Designing a nanobody against the lysozyme inhibitor LprI

The starting design was a nanobody of 112 residues, set against an LprI family lysozyme inhibitor from Enterobacteriaceae through all three CDRs and part of its framework. All structures and effects on binding described here came from computation, not experiment.

Target sequence: MRVMMMLLMLFSDLSYATDLECNKVQSSDQVYLCSKQSLEASDKKLNQEYRELLKSVSVQYSSHERLKDEFIKKIKISQRSWIDFRDKNCEVLSYQIDVGTHAYETSINLCKDKMTQERSKELGLILN

Starting nanobody: EVQLVESGGGLVQAGGSLRLSCVASGITLSNRFMAWYRQPPGNERDWVATIVLDRTFEADSVKGRFTVSRDNAKNTLYLQMNSLEPEDTATYYCWDENKDIWGQGTLVTVSS

In silico complex, binder last:
């Protein structure tokens, strides 16, 4: 009886994770706005995953100060390099679209959004 | 110099399917922000679907029935239309939003 309740609570609510406004696009202008909102959400998620990673390293290495500091330093350098790569890579993929247009911004936002979601998953695996 | 040419329209019975093509010349369609619009008789143009990079977006009225895609090797944009309804009767246009270039349109008539 108690195991069945725990099994029901283990299923994630996929409907809670969806952005209902961007799942029901009704105009071309909404494509641009949805790309912006999606990137803002994935950036927030990445920053949260990054902060949780640094916290987990600090806890797990609390009795090994030198190893902790070196690990955190490597994580920070890796993340900075990754952000620079993401931004430049998305400019390459959007090269054929005129800068200063909503089409360009949409392409940049969607490219960054995909890479940022994938990076969040990568950060979540570092201490697994 | 840049041209978009639609084809594949015609008369089809309700419930049928059509695939529209938009062949581009003077530009390369890969990675571009491309869209399909339609103009029902006596009405304004309505947005139908958009493709940008590997992402697609469809108007709610056609979601699940219409699919936009492109073939970079043929420099061609596609609109696969399934489960057609009389309300889908319109002239269909492809559009390069970035350059604001339209095709001449292809007529789709869906009969009951």

With residues numbered sequentially along each chain, not by an antibody scheme, CDR2 lay across target V31 and the helix bearing S107, L110 and K114. Framework W47 rested on the target stretch from V25 to V31, while CDR1 and CDR3 met the target loop around Q96 to D98. Each variant was made from the best design so far, called the parent.

The first variant, F to Y at position 57 with E to K at position 58, left predicted binding about unchanged. F57 had lain against target V31 and L110, whereas tyrosine kept only V31. Position 58 hardly reached the target with either charge. The starting design remained the parent.

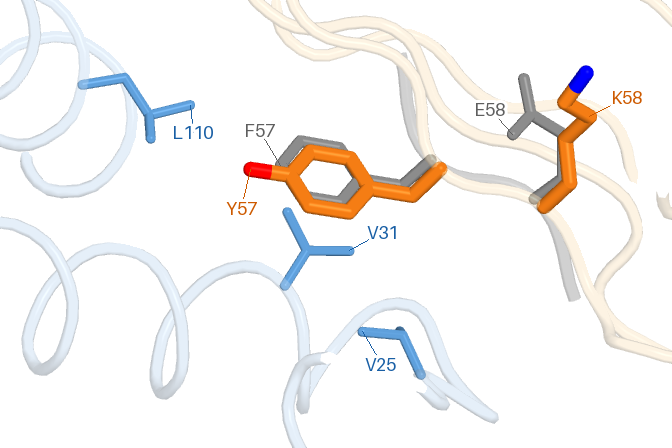
F to Y at 57 and E to K at 58 near target V25, V31 and L110, with old side chains gray, new ones orange and target residues blue. The close-ups each come from a single predicted structure, whose polar contacts are dashed; some don't hold up in repeat predictions, and the text doesn't count them.

F to D at position 57 with E to N at position 97 made predicted affinity fall sharply. The variant could not be placed reliably, so its contacts were unknown. A charge facing hydrophobic target V31 and L110 was a plausible cost, although the two changes were not separated.

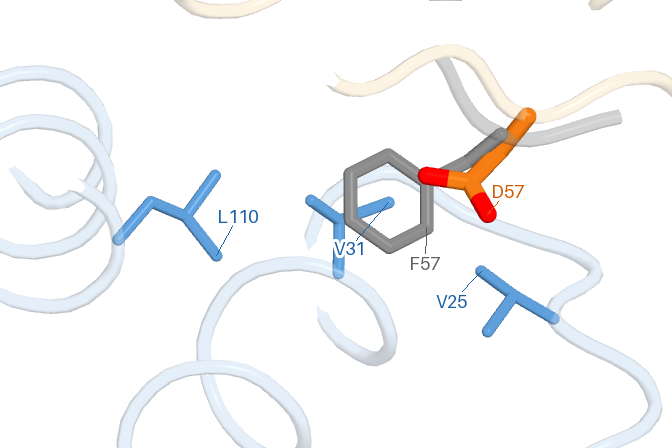
F to D at 57, with target V25, V31 and L110.

F to P at position 33 was predicted to improve binding. In CDR1, the phenylalanine had touched target V31, A103 and T106. Proline met target I97 and A103, and binder E97 and N98 also settled against A103. The compact ring probably let CDR3 approach more closely, outweighing a lost backbone hydrogen bond between binder D60 and target V25. This variant became the parent.

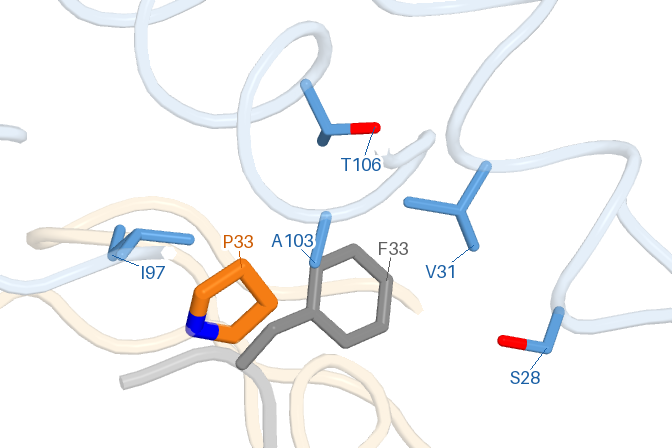
F to P at 33, with target V31, I97, A103 and T106.

With R to W at position 32 and F to V at position 57, the predicted effect was strongly negative. Tryptophan leaned on target Q96 but lacked the arginine's hydrogen bond to its backbone. Valine kept target V31 and reached V25 but gave up L110. Either loss could have mattered.

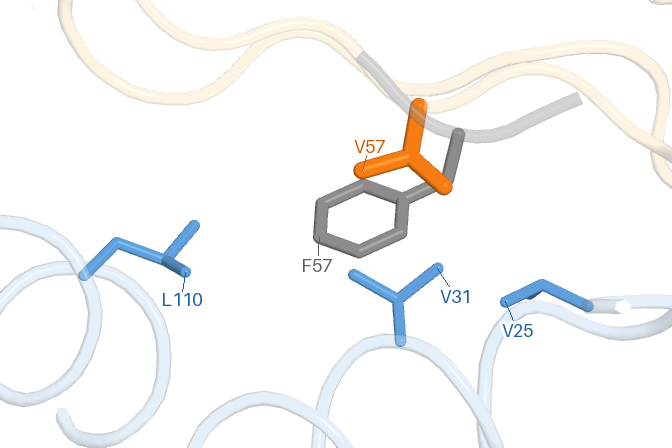
F to V at 57, with target V25, V31 and L110.

T to N at position 28 and V to L at position 52 made the nanobody much less likely to bind, by the model. Position 28 had only grazed the target. V52 had fitted against target T106, S107 and L110, and leucine, though larger, lost L110. Hydrogen bonds to target Q96 and T101 also disappeared, suggesting a wider shift in the fit.

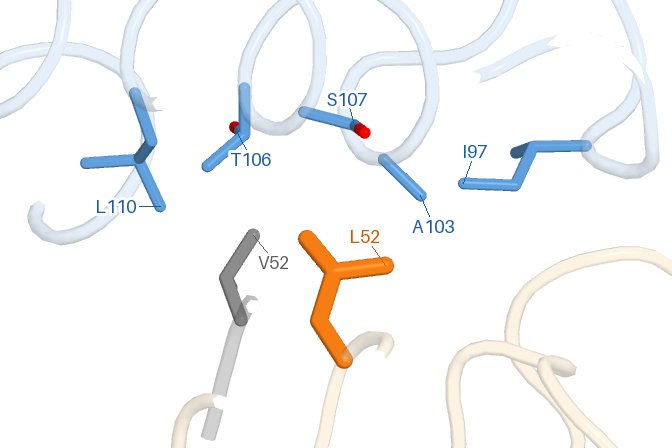
V to L at 52, with target T106, S107 and L110.

N to D at position 31 with V to I at position 52 greatly reduced predicted binding. Isoleucine kept the valine's partners, and position 31 stayed at the margin, so the local contacts did not explain the drop. Elsewhere, amid some gains, binder T50 left target V31 and binder N98 left target A103.

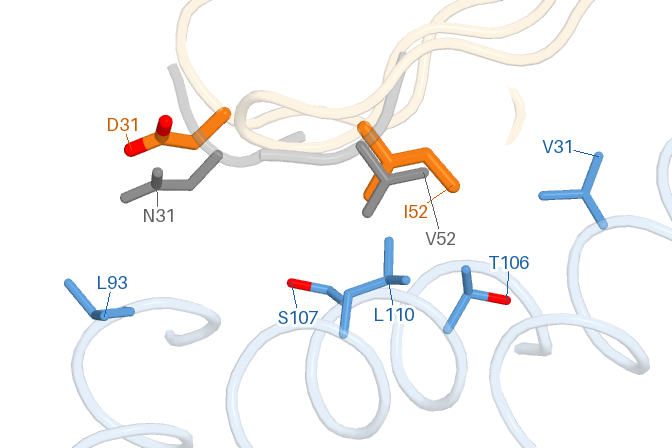
V to I at 52 and N to D at 31, with target L93, T106, S107 and L110.

V to D at position 52 and D to W at position 54 were predicted to impair binding. The new aspartate hydrogen bonded to target S107 but lost T106. Tryptophan spread over target L93, C111 and K114, replacing the salt bridge to K114. The added surface apparently did not repay losing an ion pair and putting a charge beside target L110.

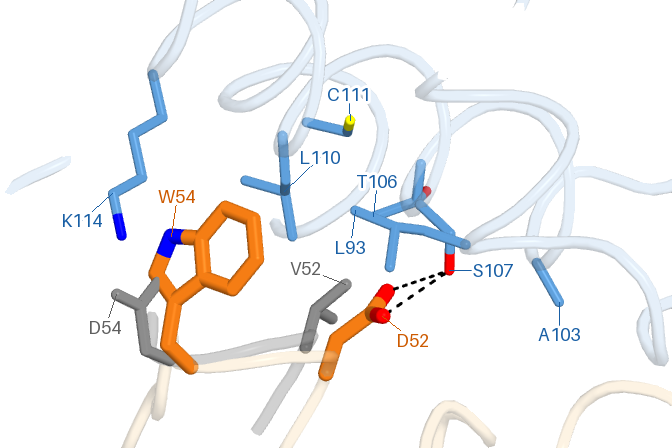
V to D at 52 and D to W at 54, with target L93, S107, L110, C111 and K114.

After T to H at position 50 and N to D at position 98, predicted affinity rose. Histidine kept the threonine's contact with target V31 and extended to S28, which also gained a hydrogen bond from framework Y37. Binder D98 retained a hydrogen bond to the backbone of target D98, but lost target T101 and A103 and brought two negative charges together. Histidine thus looked the likelier contributor, though neither change was tested alone. Both were carried forward.

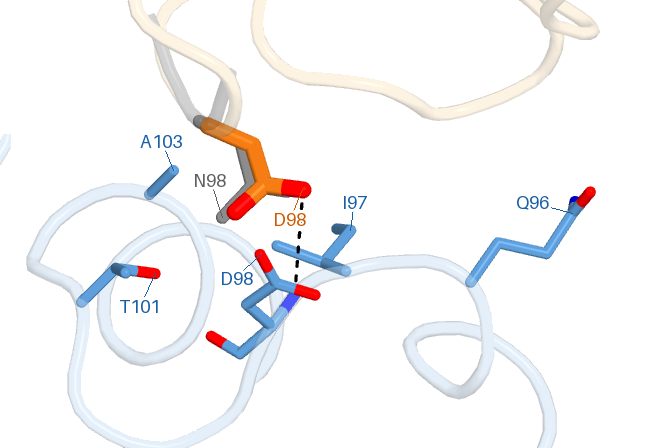
N to D at 98, with target I97, D98, T101 and A103.

V to H at position 52 had a negative predicted effect. Histidine kept target T106, S107 and L110 and added A103, but neighboring binder L53 lost its hold on L110. Like the earlier replacements here, it suggested a site suited to a small, nonpolar side chain.

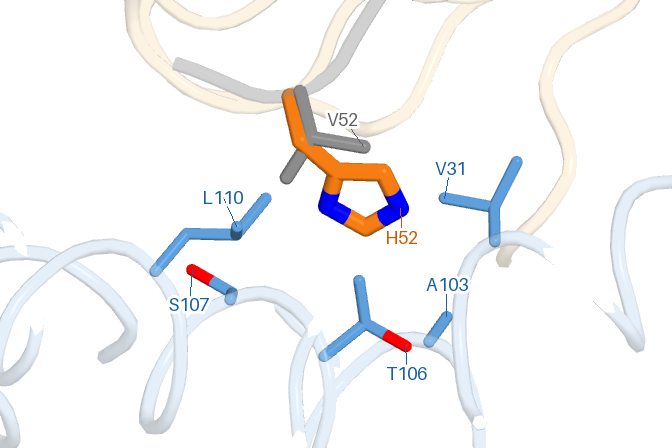
V to H at 52, with target A103, T106, S107 and L110.

P to F at position 33 with H to T at position 50 lowered predicted affinity steeply. Both starting residues resumed their old contacts, giving up those with target I97 and S28, and the hydrogen bond from binder Y37 vanished. This supported proline and histidine as a pair, without showing the share of each.

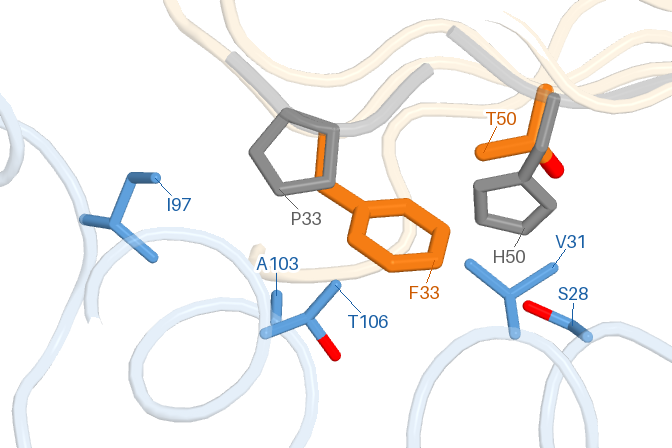
P to F at 33 and H to T at 50, with target S28, V31, I97 and A103.

A variant with A to V at position 59 and E to L at position 97 was less likely to bind, by the model. Valine gained contact with target Q26, while leucine nearly lost the glutamate's contact with target A103. Binder L53 also left target L110, so looser packing along that helix may have outweighed the gain.

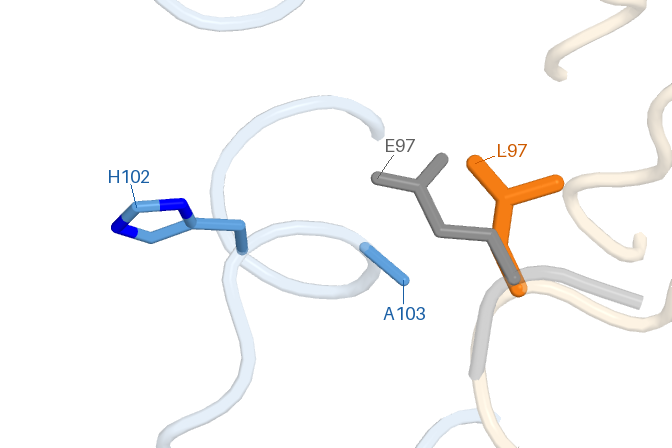
E to L at 97, with target H102 and A103.

R to L at position 32 and H to V at position 50 were predicted to impair binding severely. Leucine touched target Q96, but its side chain could not donate a hydrogen bond. Valine held target V31 alone, and target S28 also lost binder Y37 and W47. Hydrocarbon side chains seemed poor substitutes at these partly polar sites.

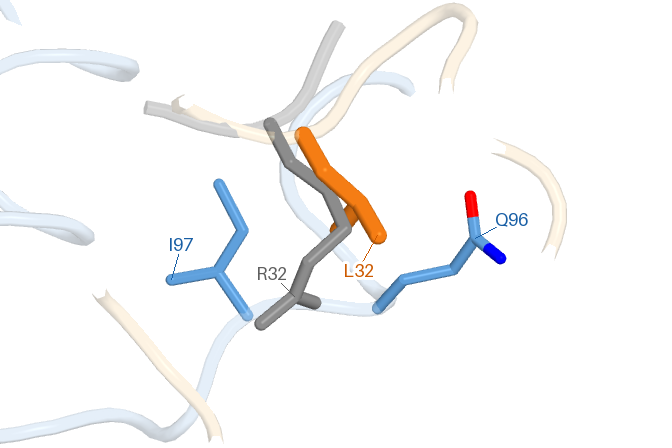
R to L at 32, with target Q96 and I97.

For H to V at position 50 with E to L at position 97, the predicted effect was large and negative. Valine again fell short of target S28, leucine only brushed target A103, and binder W47 lost target V31. Every variant that removed H50 had fared much worse, though always alongside a second change.

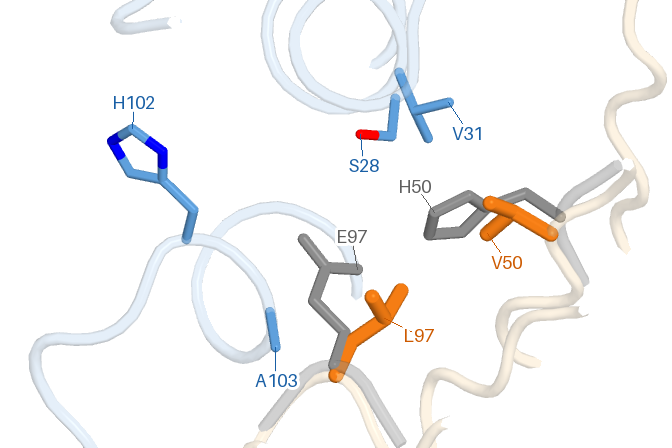
H to V at 50 and E to L at 97, with target S28, V31 and A103.

W to N at position 95 reduced predicted binding. The tryptophan had only skimmed target S28, and asparagine made no lasting contact. Binder E97 also came away from target A103, so the large ring may have served to support the shape of CDR3.

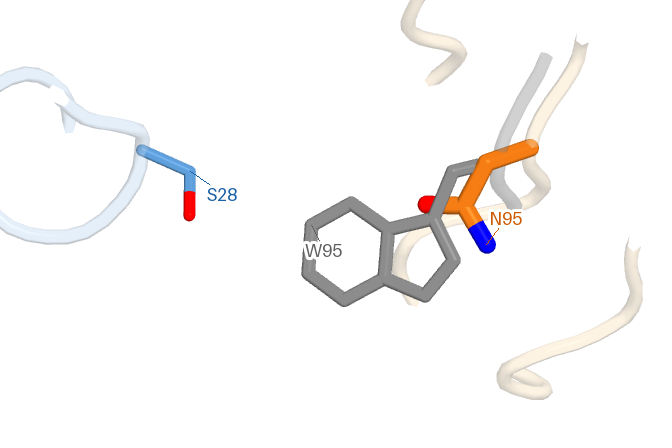
W to N at 95, with target S28.

With R to V at position 32, predicted affinity fell. Arginine had hydrogen bonded to the backbone of target Q96, while valine found no stable partner. A new bond from binder N31 to the backbone of target L93 evidently did not compensate. This single change pointed to the value of a long hydrogen bond donor here.

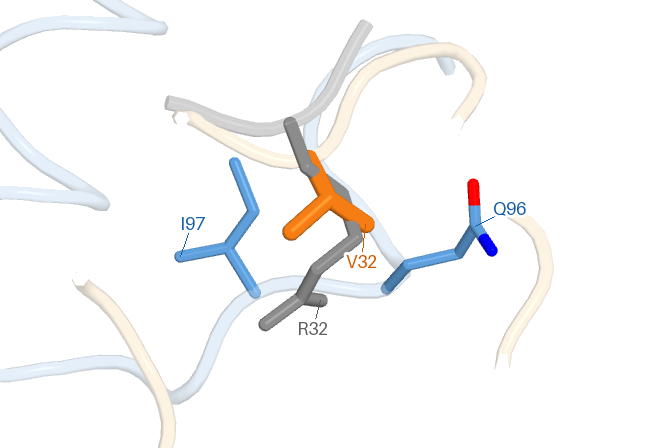
R to V at 32, with target Q96 and I97.

V to I at position 52 with R to H at position 55 had a negative predicted effect. Isoleucine again matched the valine's contacts. In the parent, R55 both touched target L110 and formed a salt bridge with D113. The shorter, mostly neutral histidine kept only L110, which plausibly accounted for part of the decline.

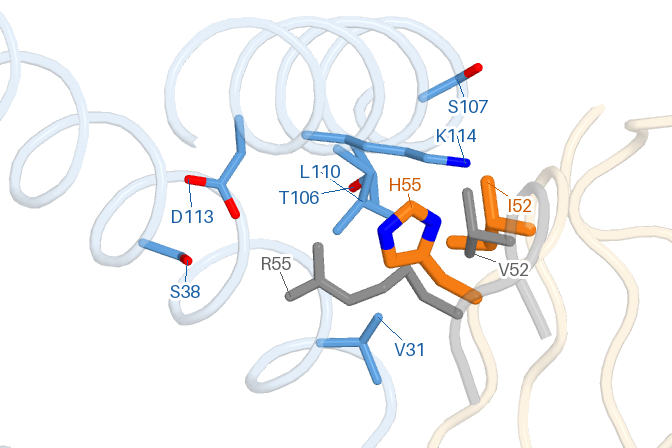
V to I at 52 and R to H at 55, with target T106, S107, L110 and D113.

N to L at position 31 and A to N at position 59 improved predicted binding. Position 31 remained peripheral. Alanine had scarcely reached target V25, whereas asparagine hydrogen bonded to the backbone of target Q26. Binder D60 met target K24 and regained its backbone bond with V25, although binder K63 lost its bond to target N23. A better anchored loop was a reasonable explanation, but neither change was isolated. This variant became the parent.

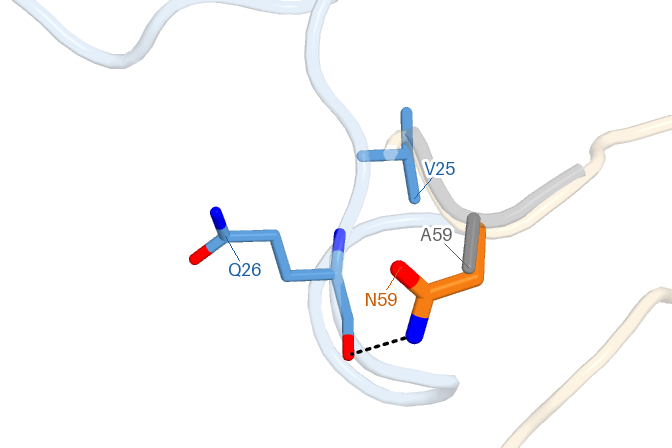
A to N at 59, with target V25 and Q26.

After L to Q at position 53, predicted binding was essentially unchanged. Leucine had rested on target L110 and C111. Glutamine kept C111 and hydrogen bonded to target S107 and the backbone of L93, while binder H50 slipped off target S28. Polar gains seemed to balance lost packing, and the parent was retained.

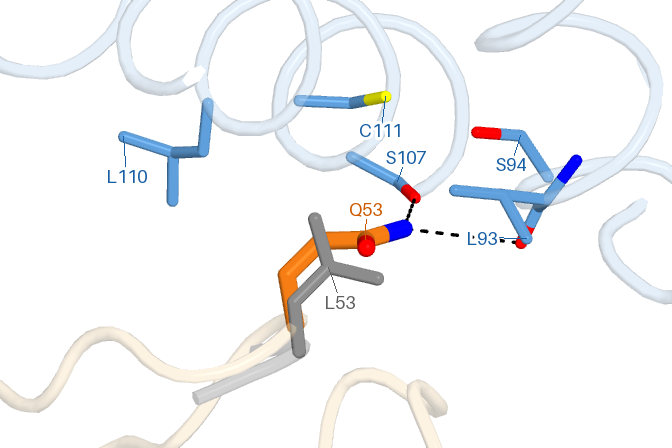
L to Q at 53, with target L93, S107, L110 and C111.

The best design overall carried L31, P33, H50, N59 and D98 in place of the starting residues. By the model, it was far more likely to bind than the start, and its interface was predicted with confidence.

Final nanobody: EVQLVESGGGLVQAGGSLRLSCVASGITLSLRPMAWYRQPPGNERDWVAHIVLDRTFENDSVKGRFTVSRDNAKNTLYLQMNSLEPEDTATYYCWDEDKDIWGQGTLVTVSS

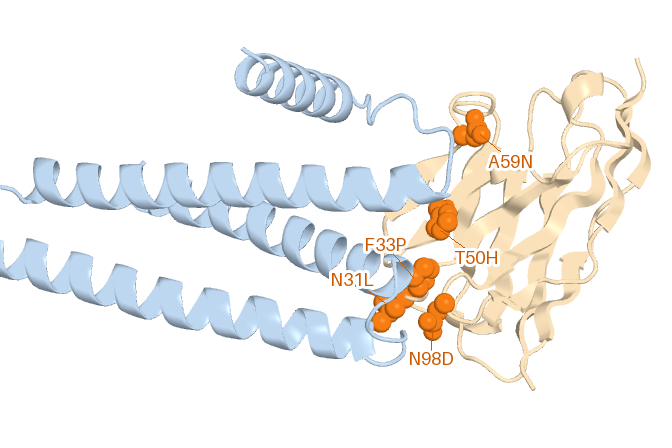
The final complex, with the target pale blue, the binder pale orange and side chains that differ from the start as orange spheres.

Taken together, the predictions favored a closely fitted core bordered by polar contacts. In the core, they preferred compact P33 against target I97 and A103, small nonpolar V52 against the helix from T106 to L110, and an aromatic ring at binder position 57 beside target V31. Binder H50, Y37 and W47 gathered around target S28. At the border, they favored hydrogen bonds to the target backbone from binder R32, N59 and D60, and the best design kept salt bridges from binder D54, R55 and K99 to target K114, D113 and D98, respectively. Binder position 53 accepted leucine or glutamine.

The predictions argued against bulk or charge at binder position 52, small residues at 57, aliphatic replacements at 32, 50 and 97, loss of the CDR2 salt bridges, and removal of W95. The evidence was most direct at positions 32, 33, 52, 53 and 95, where changes were made singly. Elsewhere it rested on paired changes or on modelled contacts alone.